# Side-chain changes at the interface of a nanobody and a ParE-like toxin

The surface covered by this nanobody consists of two helical stretches and a neighbouring strand on the ParE-like toxin of a type II ParDE toxin-antitoxin system from Anaeroplasma. All structures and binding outcomes described here come from computation, not measurement.

Target sequence: MIYSYELTDLVIKDIDDTLNYISNKLCNKKAAIDLMNNIEACINNICAFPLSYSNCNYYLIKDDSIRHAVIKNYILVFKIYDNKIIFLRFKYSKQNKIL

Starting binder sequence: QVQLVESGGGLVQAGGSLRLSCAASGRTSSIFAMGWFRQAQGKEREFVATINRSGSITYYTNSVKGRFTISRDDATNTVYLQMNSLKPEDTAIYYCAASKLIPGSGIDLPEAYNYWGQGTQVTVSS

Predicted structure:
């Protein structure tokens, strides 16, 4: 079964800010494009195999439907529903202590 | 729900310039990328250019590189396509498109875009 997915306004902003930082502040447009492709591939794999990812506990959330994936130095947080995945946050791993 | 309204199309002689605009309204915070496709008579809709929300990532189809420039004004939620050195081959209906999904490797595919404008005709005479 393949889940459909939705991006929250917040995760869209998280991803866009990260891509902008890499492309413009770090002057590495190729790395920003590569990260965007890695995020898309990760989302597709999550939608096919959502239960293969670990529960997300560092946000003080005790909900077994909330999980995370690691993409390079970033964490993509998502919530599993019956027929869809909701992507919640995308954060640099050193920032995972801040909600 | 997002609405897209194109403007700036018209008739121009070869070698001339046009600037297309696409104003987005509605729930624009849900848009990840905006871009342009075009459809010449009797052909399938083809990718022209796209830009992400911050403007940090742009893509162009090869036939327009160096001649067309996509840009974005976040304050007005408007995307522009500056078309220079126009050729008769650029004649088409130009459609604005927006995606709430991350297009990644499919950034040049119509299926990656969720919202479409009505189109604006660009005609380049020889």
């Amino acid at each position: 079964m393949i889940y459909s997915y939705e991006l929250t306004d917040l995760v869209i902003k998280d991803i866009d800010d990260t891509l902008n930082y890499i492309s413009n502040k770090l002057c590495n447009k190729k790395a920003a494009i590569d990260l965007m492709n890695n995020i898309e591939a990760c989302i597709n794999n999550i939608c096919a195999f959502p239960l293969s990812y670990s529960n997300c506990n560092y946000y003080l959330i005790k909900d077994d439907s909330i999980r995370h994936a690691v993409i390079k130095n970033y964490i993509l947080v998502f919530k599993i529903y019956d027929n869809k995945i909701i992507f919640l946050r995308f954060k640099y791993s050193k920032q995972n202590k801040i909600l | 729900q997002v609405q897209l309204v194109e403007s700036g199309g018209g008739l121009v002689q070869a070698g001339g310039s046009l600037r297309l605009s696409c104003a987005a309204s509605g729930r624009t915070s849900s848009i990840f990328a905006m871009g342009w496709f075009r459809q010449a008579q009797g052909k399938e809709r083809e990718f022209v250019a796209t830009i992400n929300r911050s403007g940090s990532i742009t893509y162009y189809t090869n036939s327009v590189k160096g001649r067309f420039t996509i840009s974005r004004d976040d304050a007005t939620n408007t995307v522009y396509l500056q078309m220079n050195s126009l050729k008769p081959e650029d004649t088409a209906i130009y459609y604005c498109a927006a995606s709430k999904l991350i297009p990644g490797s499919g950034i040049d595919l119509p299926e990656a875009y969720n919202y479409w404008g009505q189109g604006t005709q660009v005609t380049v005479s020889s």

On the target, I15, L19, A32, I33 and M36 form a hydrophobic patch, accompanied by the acidic D9, D16 and E40 and by Y5 and L7 of the strand. In the binder's CDR1, R27 forms a salt bridge and S29 a hydrogen bond with target D9, while F32 rests on the patch. In CDR2, N52 and S54 hydrogen-bond to target D16, and I57 also covers the patch. CDR3 reaches the strand through L101 and I102, and target N37 and E40 through S105.

Residues are numbered sequentially along each chain, without an antibody numbering scheme. All changes are in the binder, and each trial modifies the best design so far, called the template.

## Trial 1

F32->L + S56->T + Y59->F gives a large predicted loss, with no reliable binding mode. In the template, F32 lies against target I15, L19 and M36, S56 meets target N20 and S23, and Y59 rests on target I33. Leucine may fill less of the patch, or threonine may crowd the helix, but the effects cannot be separated.

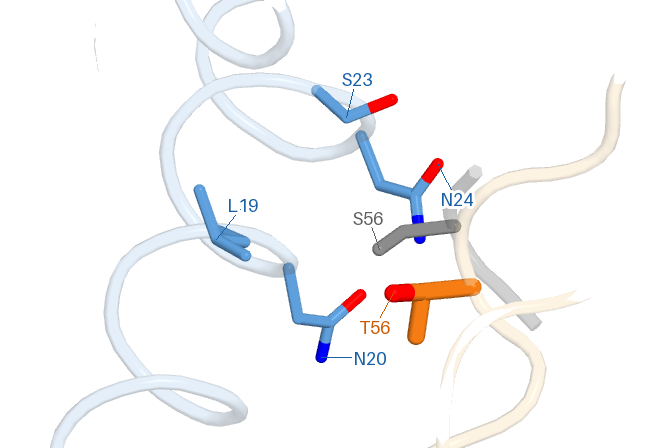
S56->T beside target L19, N20, S23 and N24, with the old side chain in gray, the new one in orange and target residues in blue. The close-ups each come from a single predicted structure, whose polar contacts are dashed; the text counts only contacts that most of the models share.

## Trial 2

With Y59->H + L101->K, the modelled interaction gets stronger. H59 only grazes target I33 and M36, whereas tyrosine sat against I33, and K101 keeps leucine's contact with target Y5. Lysine can lay its aliphatic stem on a ring while exposing its charge to water, but the contacts do not clearly explain the gain. Both changes enter the template.

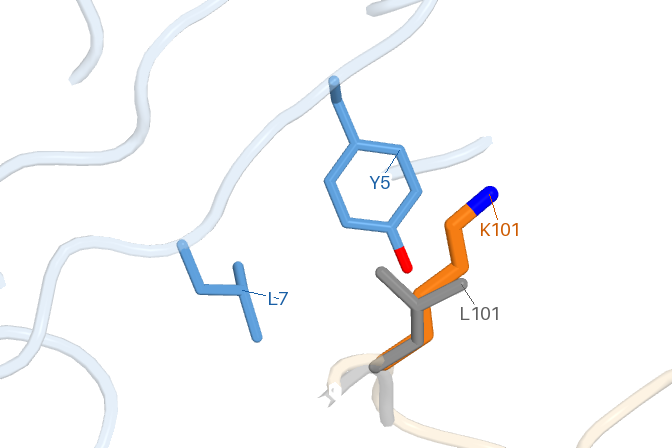
L101->K next to target Y5 and L7.

## Trial 3

I57->Y + H59->I + P103->N is predicted to diminish binding greatly, and the variant cannot be placed with confidence. Template I57 nestles among target L19, A32, I33 and M36, while H59 and P103 make only glancing contacts. A tyrosine too bulky for that niche is a plausible, though unisolated, cause.

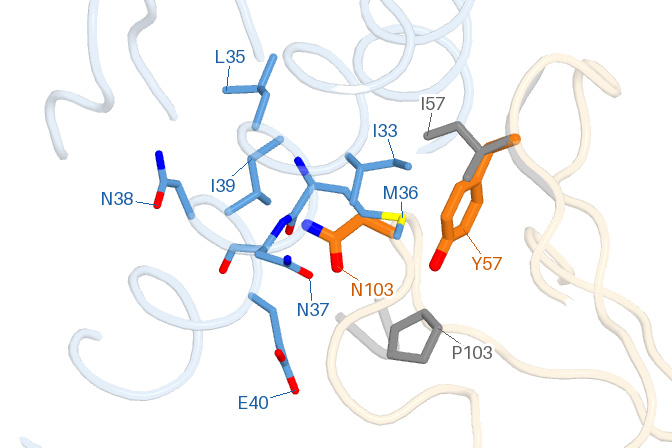
I57->Y + P103->N, overlaid on the template's pose, near target I33, M36, N37 and E40.

## Trial 4

S29->E + G104->R + I107->M is expected to hurt considerably, and no dependable complex emerges. Beforehand, S29 hydrogen-bonds to target D9, G104 skims target M36, N37 and E40, and I107 brushes target M36. Arginine may not fit where glycine approaches the helix, although any of the changes could contribute.

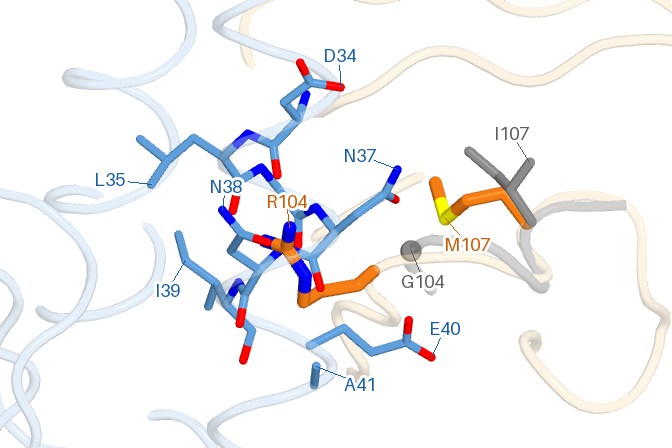
G104->R + I107->M, superimposed on the template's pose, with target M36, N37, E40 and their neighbours.

## Trial 5

The variant S30->N + F32->L + K101->R is predicted to bind far more weakly, and its placement is uncertain. In the template, S30 lies at the fringe of target D9 and I12, F32 contacts target L19 and M36, and K101 contacts target Y5. F32->L recurs from trial 1, hinting that the ring matters without isolating it.

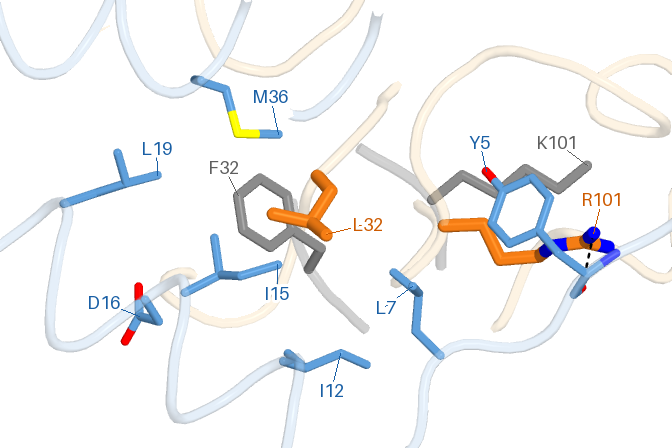
F32->L + K101->R with target Y5, L7, I15, L19 and M36.

## Trial 6

S54->K + S105->G brings a large predicted loss and leaves no trustworthy pose. Template S54 hydrogen-bonds to target D16 through both backbone and side chain, and S105 has a backbone hydrogen bond with target N37. Lysine complements aspartate in charge but may be too long to replace a close hydroxyl, while glycine may loosen CDR3.

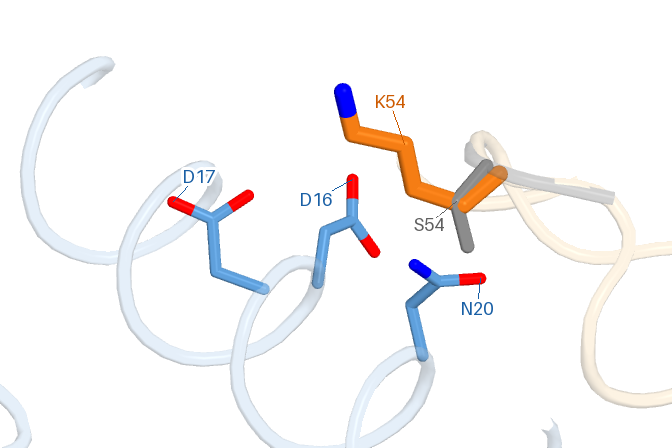
S54->K beside target D16, D17 and N20.

## Trial 7

After S54->L + I57->F, the modelled interaction gets much weaker, with no well-defined complex. Leucine cannot reproduce the side-chain hydrogen bond from binder S54 to target D16. Phenylalanine preserves the hydrophobicity of I57 but not its compact shape against the target's patch. Either difference could be responsible.

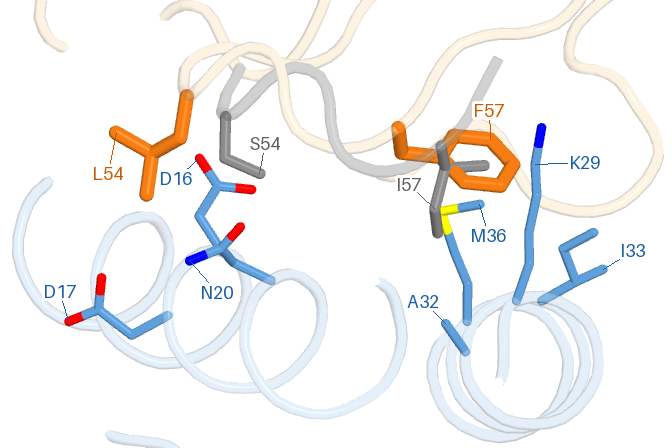
S54->L + I57->F with target D16, N20, A32, I33 and M36.

## Trial 8

I102->T is expected to hurt. Isoleucine contacts target L7, I15, I39 and E40, whereas threonine hydrogen-bonds to target Y5 and E40 and leans on M36. Elsewhere, binder F32 loses target L19 and binder I57 loses target M36. The new hydrogen bonds apparently fail to repay the lost nonpolar packing, suggesting that this site prefers a hydrophobic side chain.

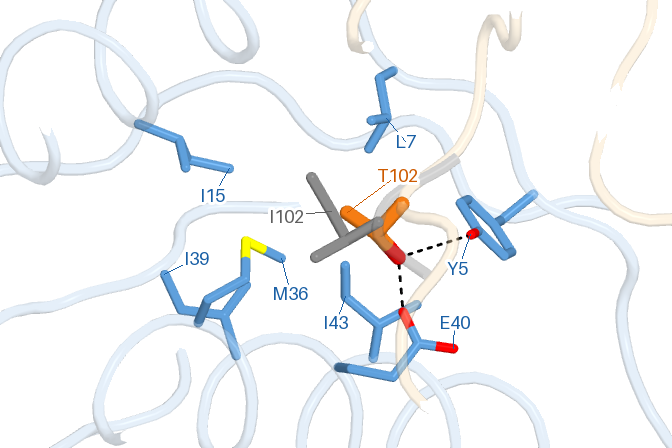
I102->T among target Y5, L7, I15, M36, I39 and E40.

## Trial 9

I57->E + I102->H is predicted to diminish binding sharply, and the binder finds no convincing position. Both template isoleucines sit on largely hydrophobic surface, I57 around target L19 and I33, and I102 around target L7 and I39. Burying a carboxylate or a polar ring there probably costs more in lost hydration than it returns.

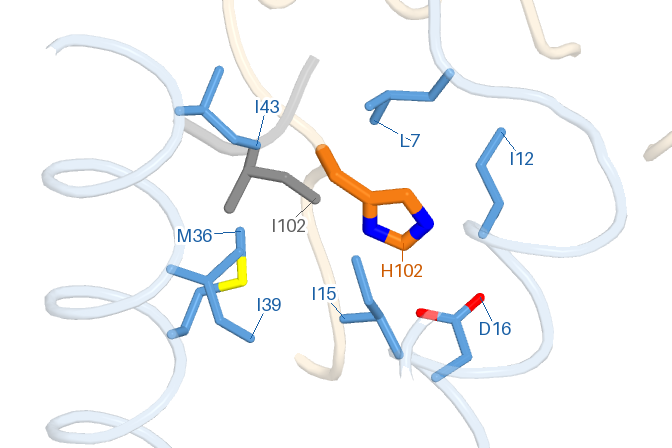
I102->H with target L7, I15, M36, I39 and I43.

## Trial 10

S29->E + I31->V + I107->A is predicted to boost binding. E29 trades serine's hydrogen bond to target D9 for packing that brings like charges close together. V31 still grazes target I12, and A107 gives up a slight contact with target M36.

These local effects hardly explain the gain, which may instead reflect a resettling of the loops. Binder F32 now meets target D16, and G104 and S105 gain hydrogen bonds with target E40, although I102 loses its contact with that residue. All three changes are carried forward.

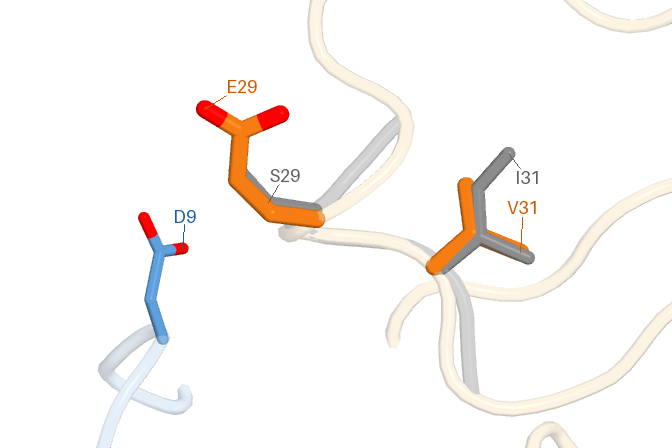
S29->E + I31->V shown with target D9.

## Trial 11

With G104->L + S105->N, the binder is predicted to bind much more weakly. Both positions retain backbone hydrogen bonds with target E40, and L104 adds packing against it. However, N105 lacks serine's side-chain bond to target E40 and its backbone bond with target N37. In CDR1, E29 also loses its packing against target D9, and F32 against target D16 and L19, suggesting that extra bulk in CDR3 shifts the binder.

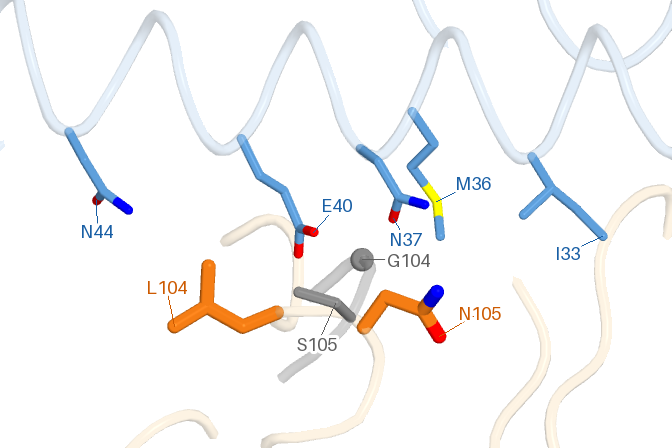
G104->L + S105->N near target M36, N37 and E40.

## Trial 12

R53->W + P103->L + G104->S produces a large predicted loss, without a credible binding mode. Template R53 lies against target D16 and shares a backbone hydrogen bond with it, P103 skims target M36 and E40, and G104 has a backbone bond with target E40. Tryptophan may crowd the helix, and replacing the proline-glycine pair may reshape CDR3.

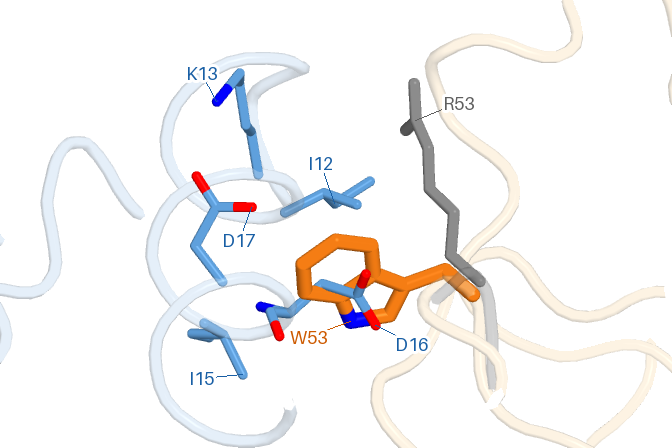
R53->W, overlaid on the template's pose, beside target I12, K13 and D16.

## Trial 13

S105->G makes the modelled interaction weaker. Glycine keeps the backbone hydrogen bond with target E40, but the side-chain bond to that residue and the backbone bond with target N37 disappear. Binder F32 also loses target I12, D16 and L19. The serine therefore seems to help seat the binder beyond its own loop.

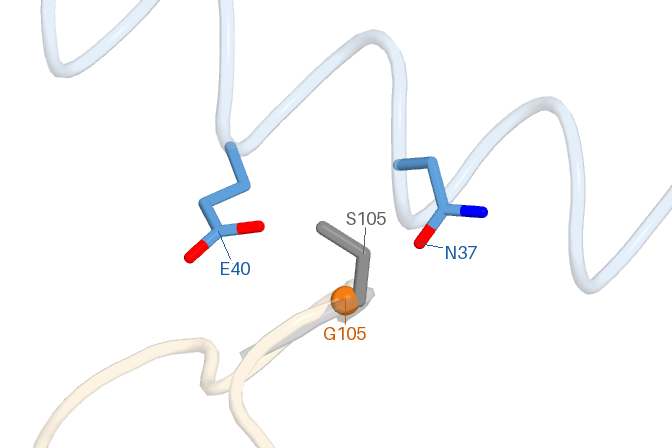
S105->G next to target N37 and E40.

## Trial 14

F32->A + K101->Y + S105->E is expected to hurt severely, and no reliable pose remains. Alanine removes a ring that spans target I12, I15, D16, L19 and M36, while tyrosine adds bulk beside target Y5. Glutamate puts a negative charge where serine donates a hydrogen bond to target E40. Lost packing and repulsion are both plausible causes.

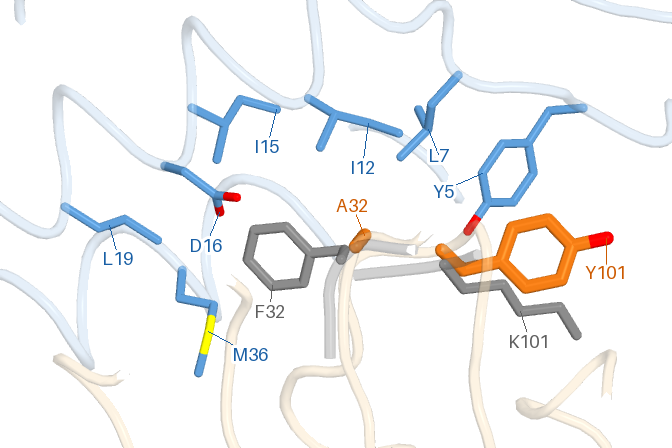
F32->A + K101->Y with target Y5, I12, I15, D16, L19 and M36.

## Trial 15

S54->E gives a large predicted loss, leaving the binder without a dependable placement. Serine hydrogen-bonds to target D16 and fits against target N20, whereas glutamate would bring one carboxylate up to another. Since lysine and leucine here also accompany large predicted losses, the requirement is probably a small hydrogen-bond donor, with charge repulsion an added penalty.

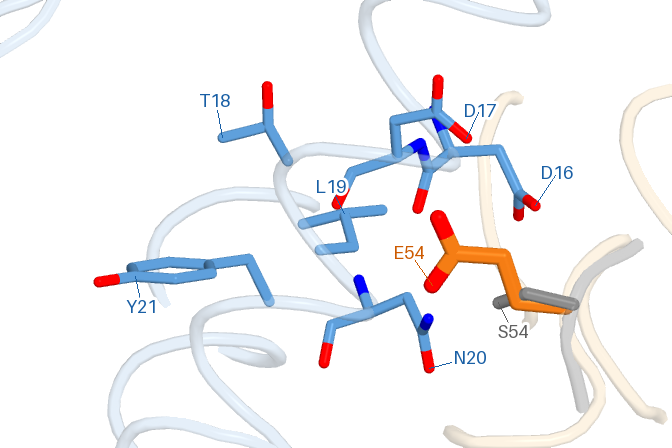
S54->E, superimposed on the template's pose, near target D16, D17 and N20.

## Trial 16

E29->S + R53->S + P103->L is predicted to diminish binding. S29 recovers its hydrogen bond to target D9, S53 replaces arginine's packing and backbone bond at target D16 with a side-chain bond, and L103 remains peripheral. Binder I102 gains contacts with target Y5 and E40, but F32 loses target I12 and L19, and S54 exchanges its backbone bond with target D16 for packing. The losses apparently outweigh the gains, though no single change can be blamed.

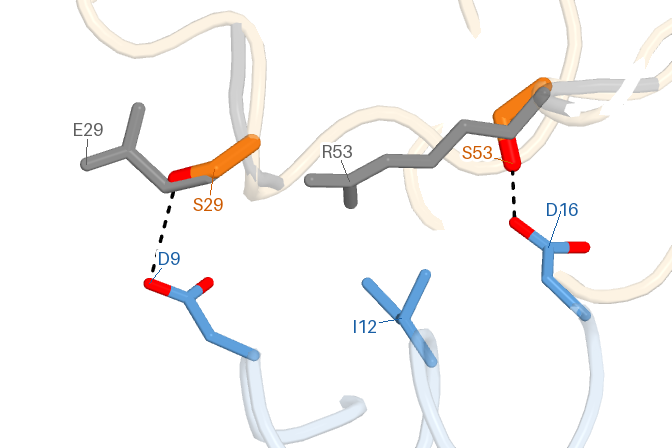
E29->S + R53->S with target D9, I12 and D16.

## Trial 17

For F32->S + K101->L + G104->K, the modelled interaction gets far weaker, and the complex is too uncertain to inspect. Serine cannot cover the hydrophobic patch as F32 does, and lysine adds a long chain where G104 bonds with target E40. L101 restores the starting residue beside target Y5, making it a less likely explanation for so large an effect.

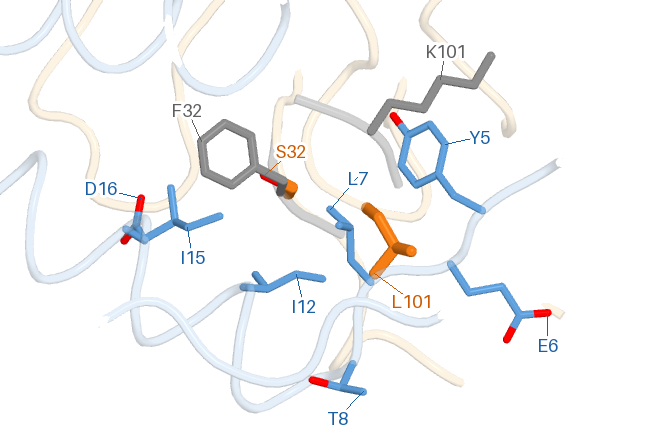
F32->S + K101->L, overlaid on the template's pose, with target Y5, L7, I12, I15 and D16.

## Trial 18

With I102->V, the binder is predicted to bind more tightly. Isoleucine contacts target L7, I15, M36 and I39; valine keeps M36 and I39, releases the others and reaches target I43. Binder F32 loses target L19. Valine resembles the threonine of trial 8 in shape but is nonpolar, which supports a hydrophobic preference here. Its advantage over isoleucine is not evident from the contacts alone. The change is kept.

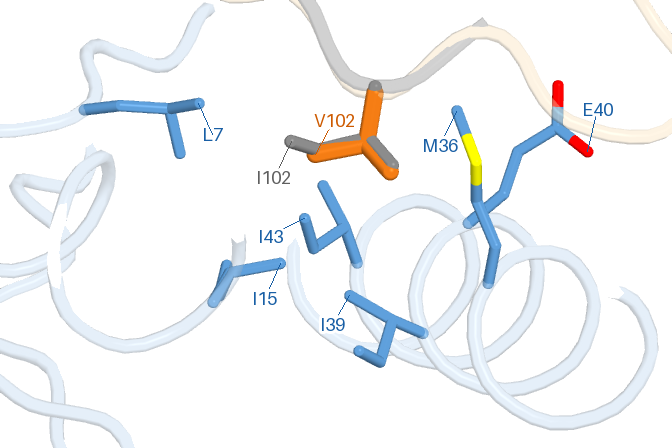
I102->V among target L7, I15, M36, I39 and I43.

## The resulting design and what the target favors

The best design is that of trial 18, which carries S29->E + I31->V + Y59->H + L101->K + I102->V + I107->A. It has a confidently modelled interface and is predicted to bind much more tightly than the starting nanobody.

Final binder sequence: QVQLVESGGGLVQAGGSLRLSCAASGRTESVFAMGWFRQAQGKEREFVATINRSGSITHYTNSVKGRFTISRDDATNTVYLQMNSLKPEDTAIYYCAASKKVPGSGADLPEAYNYWGQGTQVTVSS

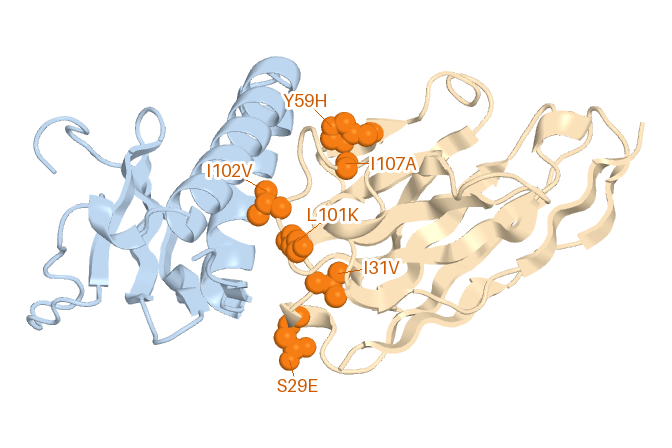
The whole final complex, with the target in pale blue, the binder in pale orange and side chains that differ from the start as orange spheres.

The predictions favor nonpolar side chains over the target's hydrophobic patch: an aromatic ring at binder position 32 and compact, branched aliphatic residues at 57 and 102. The evidence is most direct at 102, where valine is preferred to isoleucine, and isoleucine to threonine. F32 and I57 are only ever replaced alongside other residues, but always with large predicted losses.

Around this core, the models favor close polar contacts with the target's acidic residues. Binder R27 pairs with target D9, N52 and S54 bond to target D16, and G104, S105 and G106 bond to target E40. Single changes support serine at both 54 and 105, and combined changes point to glycine at 104 and arginine at 53, while R27, N52 and G106 remain untested. Binder positions 29, 31, 59, 101 and 107 accept some substitution, although their individual contributions are unresolved.

The predictions argue against shrinking binder F32, placing bulky or charged residues at 57, making 102 polar, enlarging 54, 104 or 105, or removing the serine hydroxyls that face target D16 and E40.